Substitutions in an Antibody Fv against Acyl Carrier Protein

The target is acyl carrier protein from Roseateles; the sequence shown may be one domain of it.

Target sequence: MSINNALREVLAETLAIDTERFVAGTPLLGAVPELDSMGVTALIIAMEQRFSIQIADEDVGAQILASMGSLENYVCARLSGWGNA

Starting antibody Fv, each chain numbered sequentially from its first residue: VH: EVQLLESGGGVVQPGGSLRLSCAASGFTFSSSGMNWVRQAPGRGLEWVSAIRPVGNPTYYADSVKGRFTISRDNSKNTLYLQMNSLRAEDTAVYYCAKDSVRYDGEIFFAVIDYWGQGTLVTVSS VL: DIVMTQSPLSLPVTPGEPASISCRSSQSLLYSNGKSALDWYLQKPGQSPQLLIYLASNRASGVPDRFSGSGSGTDFTLKISRVEAEDVGVYYCMQRLKQPFTFGQGTRLEIK

Predicted starting complex, target first:
Amino acid sequence: MSINNALREVLAETLAIDTERFVAGTPLLGAVPELDSMGVTALIIAMEQRFSIQIADEDVGAQILASMGSLENYVCARLSGWGNA
Amino acid sequence: EVQLLESGGGVVQPGGSLRLSCAASGFTFSSSGMNWVRQAPGRGLEWVSAIRPVGNPTYYADSVKGRFTISRDNSKNTLYLQMNSLRAEDTAVYYCAKDSVRYDGEIFFAVIDYWGQGTLVTVSS
Amino acid sequence: DIVMTQSPLSLPVTPGEPASISCRSSQSLLYSNGKSALDWYLQKPGQSPQLLIYLASNRASGVPDRFSGSGSGTDFTLKISRVEAEDVGVYYCMQRLKQPFTFGQGTRLEIK
């Protein structure tokens, strides 16, 4: 199982949407209507559980949620221990 | 078979510089995070630095920030540690150590699973 | 920084008898999925460290089943059911929840 496939599963399950065609450039925040403030909170919790990471509140924002690729890069960085808060 | 071979250790004076290398084989180097961990003679283990598979970002223990620089060359399967402004307390065996990201069927997690043989750095007047 | 504290620091054991090593963290090591970010390493004399246990309780590949890990959150235990001569060395717990990753002081297991 790849991190990309697992992240698409997390998005699909959390937001009740189809992510089959999501690619690195797929925009998320501002483009996916289900990704509102409650959707973001649910997504962060689901990501913390699936990927064994802690996501600091100050990390949650437009940069990591801009696209599928930016979100995946963030997960990979936190698994590698980047900037743990 | 995963192999990690450190080199470049030696004796230097305080304030000096040294560059360590770690040659990697037996796995896809460009897909693995890497660490340096050191062990002062007769003492325990201290994590020093880490680097992501793509070469950034990099991470450092407070004791070495601003003095040490971790880097990698994925085309040569080699990890580096540039050590500047060396101090007596930097005397240690330096190990390179490989990260793995694993999936157990439910969750992902990271683990440091393989270590090299180490290379000795001695900083003395 | 998360402080890791091991006890005992020296553990003389007669071969064939059990051994137990305690590790405590200054903060909880739990992820929200219930796993603990705690690994155990063995450094045999003259060798580099090798992974024994990951996520508190999982044996690494090739590690004999006489080794077991338990505990969660802040309190962890490594057990060896029947110590063999090849088990001699220094045992370290390590937390991987937050950088800097930190190790316990080590427990030196020796034949009595």

All structures and binding effects described here are computed predictions, and none has been measured.

1. The first mutant carries heavy-chain Phe108Pro, in CDR-H3, and is predicted to be strongly deleterious. In the parent sequence, Phe108 packs against target residues Met1, Ser2, Ile3, Ala6 and Phe51, while its backbone hydrogen-bonds with the backbone of Arg50 and to Ser52. With proline, the model no longer settles on a reliable bound arrangement. Proline lacks both the aromatic ring and the backbone N–H, which probably accounts for much of the loss. The parent sequence stays as it was.

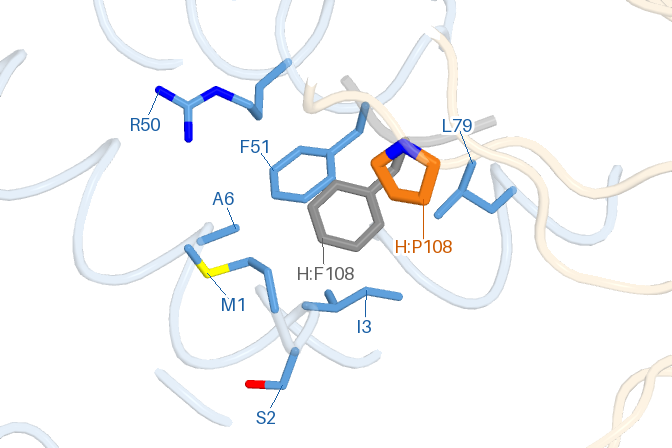
Close-up of heavy-chain Phe108Pro laid onto the parent pose, with the old side chain gray, the new one orange and target residues blue, including Met1, Ile3, Ala6 and Phe51. Throughout, dashed lines are the polar contacts of just the one model drawn; the text counts only contacts that most of the models share.

2. Heavy-chain Phe108Tyr + light-chain Tyr31Asn ranks far lower than the parent sequence. Phe108 sits in the largely nonpolar site just described; Tyr31, in CDR-L1, packs against target Ser52 and Ile53. Neither new residue is placed with confidence. The pair adds a hydroxyl at one position and removes an aromatic ring at the other, and either change could plausibly hurt, but this mutant cannot apportion the effect. The substitutions are not retained.

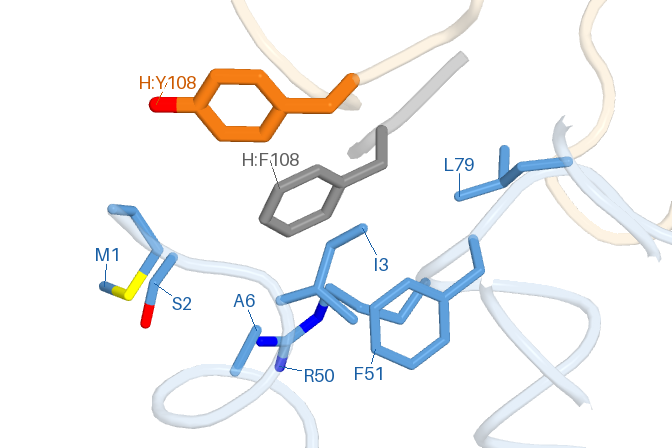
Close-up of heavy-chain Phe108Tyr laid onto the parent pose, with target residues Met1, Ile3, Ala6, Arg50 and Phe51 among those drawn.

3. For heavy-chain Arg52Tyr + light-chain Leu30Ser, predicted affinity decreases. Arg52, in CDR-H2, packs against target Ala77; its tyrosine replacement still does so and also reaches Cys76. In CDR-L1, residue 30 only grazes target Gln54 both before and after the change. The contacts therefore do not explain the lower rank, nor do they show which substitution is responsible. The parent sequence is kept.

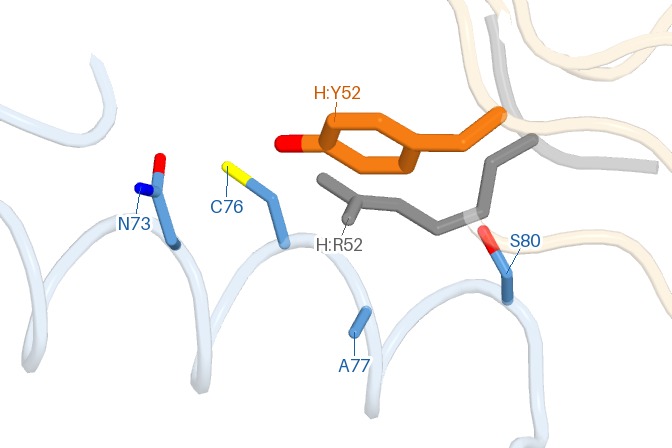
Close-up of heavy-chain Arg52Tyr, with target residues Asn73, Cys76, Ala77 and Ser80.

4. Heavy-chain Phe109Ser is expected to reduce affinity severely. Phe109 follows Phe108 in CDR-H3, yet in the parent sequence it makes only slight contact with target Ser52 and Leu79. After the change to serine, the predicted complex loses its well-defined arrangement. So few direct contacts cannot explain so large an effect; the bulky aromatic side chain may instead help to shape the loop. The mutant is set aside.

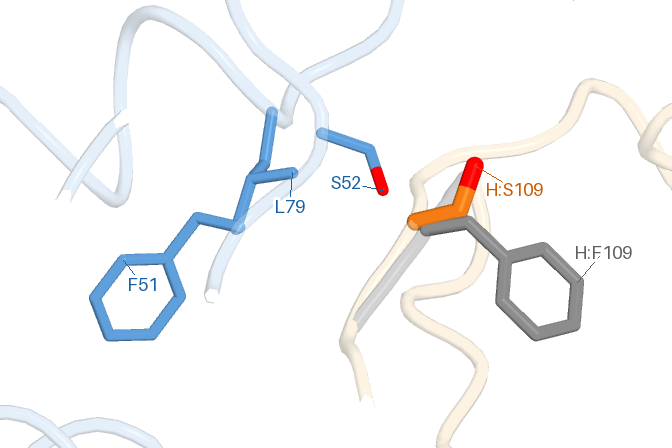
Close-up of heavy-chain Phe109Ser, with target residues Phe51, Ser52 and Leu79.

5. Heavy-chain Ile107Gly + Phe108Asp is predicted to be highly deleterious. In the parent sequence, Ile107 packs against target Arg50, and neighbouring Phe108 fills the site formed by Met1, Ser2, Ile3, Ala6 and Phe51. Neither replacement yields a trustworthy bound position. Glycine removes a side chain, and aspartate brings a charge to mostly nonpolar surroundings, which is likely unfavourable. Their separate contributions remain unknown, and the parent sequence does not change.

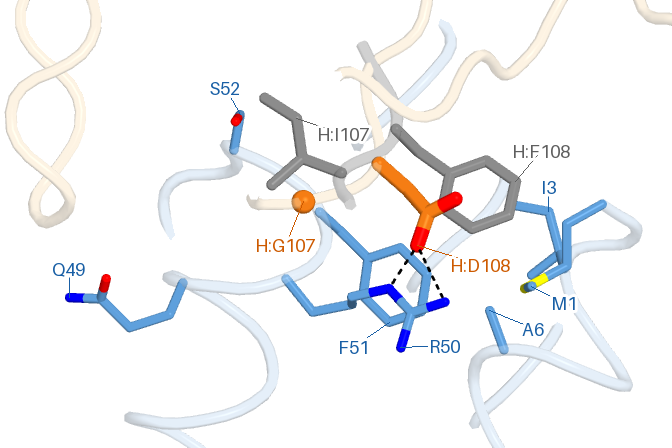
Close-up of heavy-chain Ile107Gly + Phe108Asp, with target residues Met1, Ile3, Ala6, Arg50 and Phe51 among those drawn.

6. Heavy-chain Phe109Met ranks far lower than the parent sequence. The position is the one already examined with serine, where phenylalanine lightly touches target Ser52 and Leu79. Methionine is nonpolar and fairly large, but the model again finds no dependable binding arrangement. Hydrophobicity alone therefore seems insufficient here, and the aromatic ring may matter, although the direct contacts do not show why. Phe109 is retained.

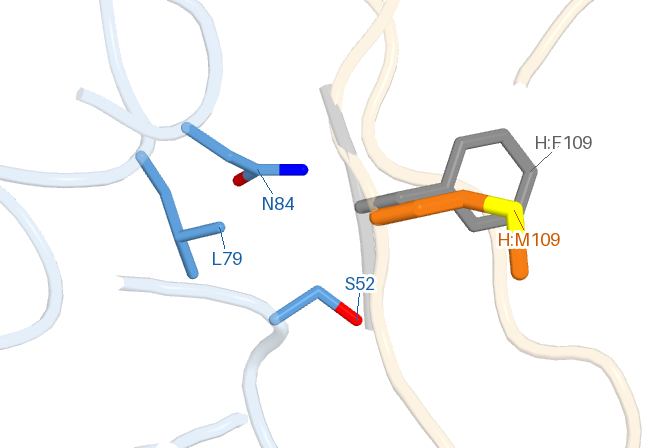
Close-up of heavy-chain Phe109Met, with target residues Ser52, Leu79 and Asn84.

7. Light-chain Tyr31Asn, now tested alone, is predicted to be strongly deleterious. Tyr31 packs against Ser52 and Ile53 on the target, and with asparagine the confident placement disappears. Asparagine is smaller and has no aromatic ring, so it probably covers Ile53 less well. This substitution is thus sufficient by itself to cause a large predicted loss, and it is not carried forward.

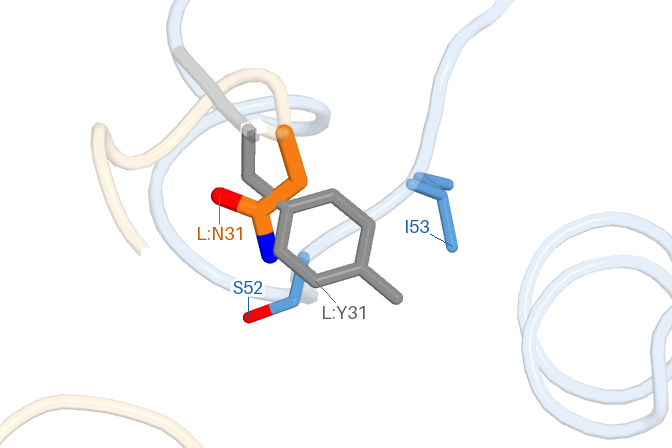
Close-up of light-chain Tyr31Asn laid onto the parent pose, with target residues Ser52 and Ile53.

8. With light-chain Tyr31Ser, predicted affinity falls sharply. The same tyrosine contacts with target Ser52 and Ile53 are at stake, and the serine mutant likewise has no clearly defined bound state. Serine is polar and smaller still, which suggests that position 31 needs the size and aromatic surface of tyrosine, not merely a polar group. The parent sequence again remains in place.

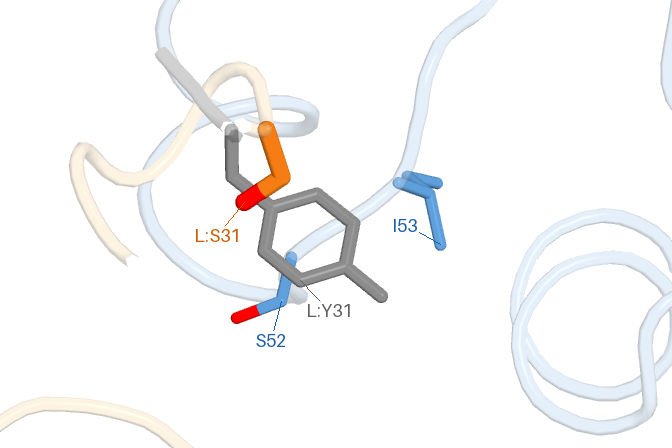
Close-up of light-chain Tyr31Ser laid onto the parent pose, with target residues Ser52 and Ile53.

9. Light-chain Asn33Tyr + Lys98Tyr is expected to hurt binding greatly. The Asn33 side chain, in CDR-L1, hydrogen-bonds to the backbone of target Gln49 and to Ser52, and it also packs against Gln49. Lys98, in CDR-L3, lightly touches Gln54 and Asn84. No convincing placement survives for either tyrosine. The much larger residue at position 33 may disrupt the compact polar contacts, but the two changes are not separated. Neither is kept.

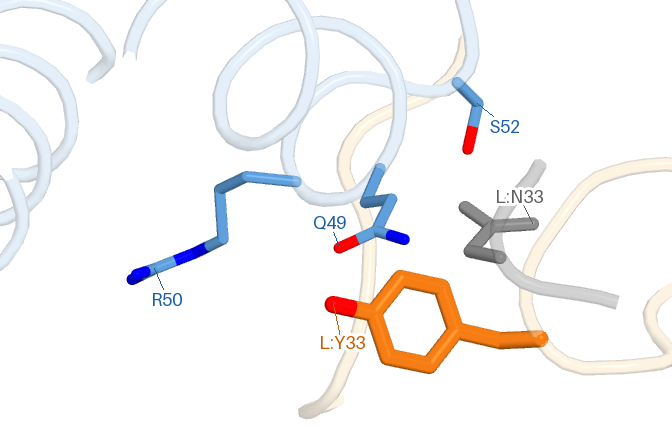
Close-up of light-chain Asn33Tyr, with target residues Gln49, Arg50 and Ser52.

10. Heavy-chain Arg52Thr is predicted to be beneficial. Arginine packs against target Ala77; threonine keeps that contact and adds packing against Ser80. A compact, uncharged side chain may suit this small-residue surface better than a long, charged one. The earlier tyrosine mutant at this position ranked lower, but it also carried a light-chain change, so the comparison is imperfect. Arg52Thr is carried forward into the new parent sequence.

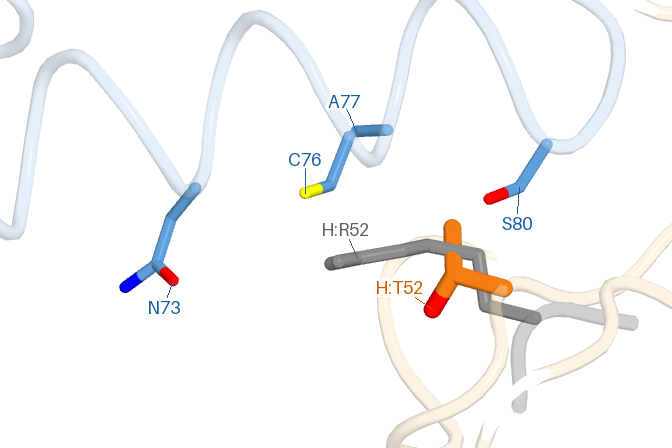
Close-up of heavy-chain Arg52Thr, with target residues Asn73, Cys76, Ala77 and Ser80.

11. Heavy-chain Gly55Asp + light-chain Ser32Lys ranks higher than the parent sequence containing Thr52. Gly55, in CDR-H2, has no steady target contact, whereas Asp55 touches Asn73 lightly and nearby heavy-chain Val54 now packs against Asn73. In CDR-L1, Ser32 only brushes Ile45, Glu48 and Gln49; Lys32 packs against Glu48 and Gln49 and forms a salt bridge with Glu48. Opposite charges offer a plausible reason for the gain, but the pair was not separated. Both substitutions join the parent sequence.

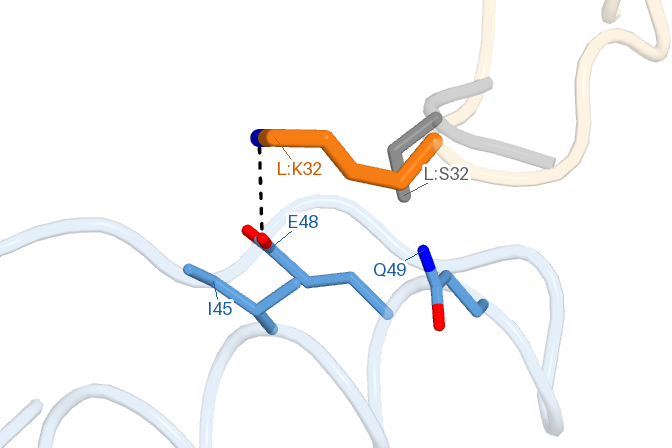
Close-up of light-chain Ser32Lys, with target residues Ile45, Glu48 and Gln49.

12. Heavy-chain Pro57Leu + Val101Asn is predicted to be strongly deleterious. Pro57, in CDR-H2, makes slight contact with target Trp82, which Leu57 loses. In CDR-H3, Val101 packs against Leu79; Asn101 keeps this contact and adds Ile3. Elsewhere, light-chain Phe101 gains packing against Trp82, while light-chain Tyr31 loses Ile53 and Leu97 loses Gln54. Placing polar asparagine against nonpolar residues may be costly, but the two effects cannot be divided. The parent sequence is unchanged.

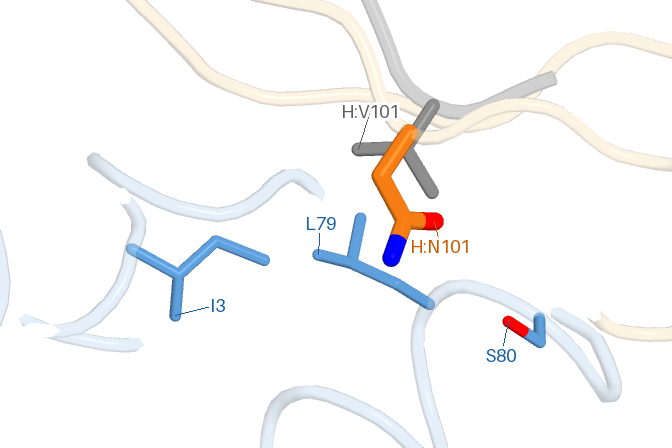
Close-up of heavy-chain Val101Asn, with target residues Ile3, Leu79 and Ser80.

13. Heavy-chain Phe108Tyr, now alone and in the improved parent sequence, is predicted to be deleterious. Tyrosine still packs against target Met1, Ile3, Ala6 and Phe51, gains Arg50 and loses Ser2; the backbone hydrogen bonds with Arg50 and Ser52 persist. The ring is thus largely accommodated, and the added polar hydroxyl in a mostly nonpolar site may explain the lower rank. Phe108 stays.

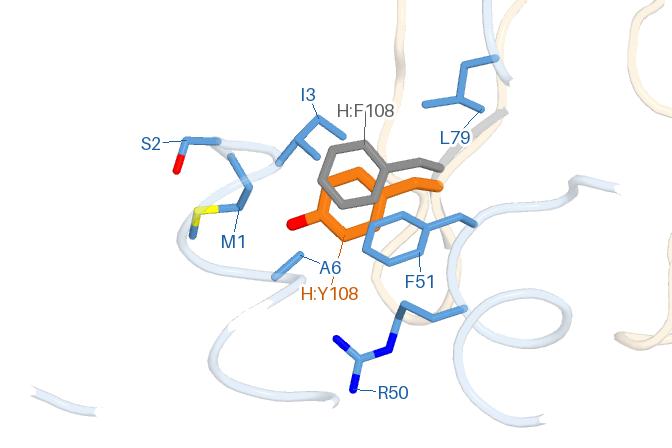
Close-up of heavy-chain Phe108Tyr, with target residues Met1, Ile3, Ala6, Arg50 and Phe51 among those drawn.

14. Heavy-chain Asp99Val is expected to enhance affinity. In CDR-H3, Asp99 only skims target Ser80 and Trp82, whereas Val99 packs against Ser80. Heavy-chain Pro53 also gains packing against Ser80, and light-chain Phe101 against Trp82. A nonpolar side chain is generally easier to bury than a charged one, a likely contribution to the improvement. Asp99Val enters the parent sequence alongside Thr52, Asp55 and light-chain Lys32.

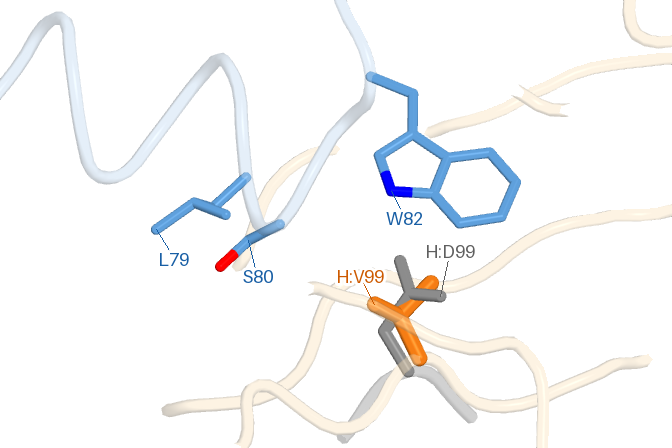
Close-up of heavy-chain Asp99Val, with target residues Leu79, Ser80 and Trp82.

15. Heavy-chain Ile112Leu is predicted to be essentially neutral. Residue 112, in CDR-H3, packs against target Trp82 with either side chain. Isoleucine and leucine are nonpolar isomers of equal size, so a similar predicted affinity is reasonable. With no advantage to carry forward, Ile112 remains.

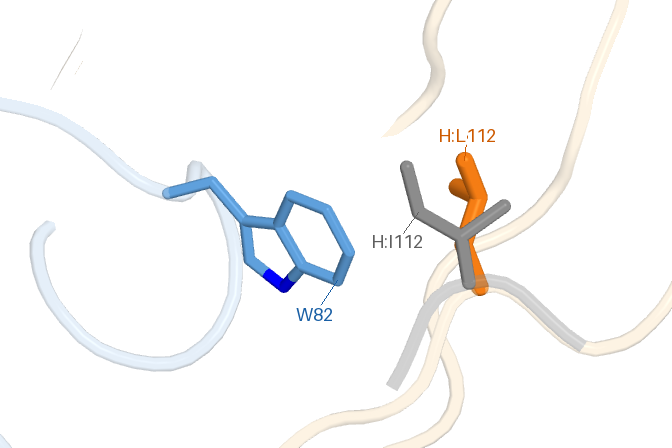
Close-up of heavy-chain Ile112Leu, with target residue Trp82.

The overall best design therefore combines heavy-chain Arg52Thr + Gly55Asp + Asp99Val with light-chain Ser32Lys. It ranks far higher than the starting antibody, and its predicted interface is confident.

Final antibody Fv: VH: EVQLLESGGGVVQPGGSLRLSCAASGFTFSSSGMNWVRQAPGRGLEWVSAITPVDNPTYYADSVKGRFTISRDNSKNTLYLQMNSLRAEDTAVYYCAKVSVRYDGEIFFAVIDYWGQGTLVTVSS VL: DIVMTQSPLSLPVTPGEPASISCRSSQSLLYKNGKSALDWYLQKPGQSPQLLIYLASNRASGVPDRFSGSGSGTDFTLKISRVEAEDVGVYYCMQRLKQPFTFGQGTRLEIK

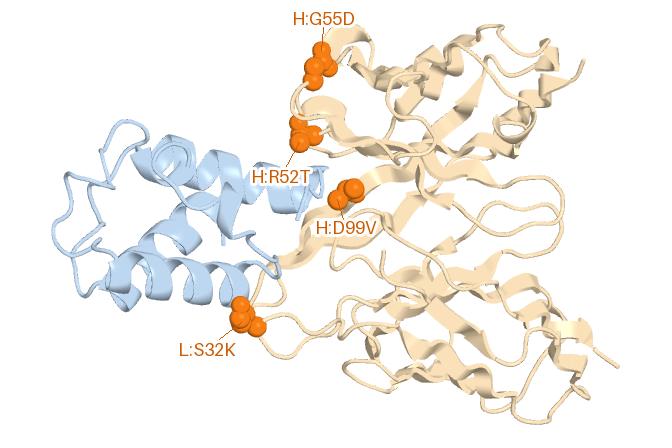
The whole final complex, with the target pale blue, the binder pale orange and the side chains that differ from the start shown as orange spheres.

For this target, the predictions favor an aromatic, nonpolar anchor at heavy-chain position 108, facing Met1, Ile3, Ala6 and Phe51. Phenylalanine ranks above tyrosine there, and proline is strongly disfavored; aspartate also fares badly, though only alongside Ile107Gly. Phe109 should be retained, since both serine and methionine are predicted to be very harmful, even though its direct contacts are slight.

On the light chain, the predictions favor tyrosine at position 31, against Ser52 and Ile53, over small polar residues. Asn33 supplies side-chain hydrogen bonds to the Gln49 backbone and to Ser52, and is best left alone, although its replacement was tested only together with Lys98Tyr. Lysine at position 32 is a reasonable match for acidic Glu48, with the caution that it arrived with Gly55Asp.

Around Ala77 and Ser80, the favored heavy-chain residues are compact and uncharged: threonine at position 52 and valine at position 99. Nonpolar Val101 suits Leu79, though the evidence against asparagine there is shared with Pro57Leu. Trp82 accepts either isoleucine or leucine from position 112. Overall, the predictions favor preserving the aromatic anchors, keeping charge out of nonpolar contacts, and placing positive charge where Glu48 can pair with it.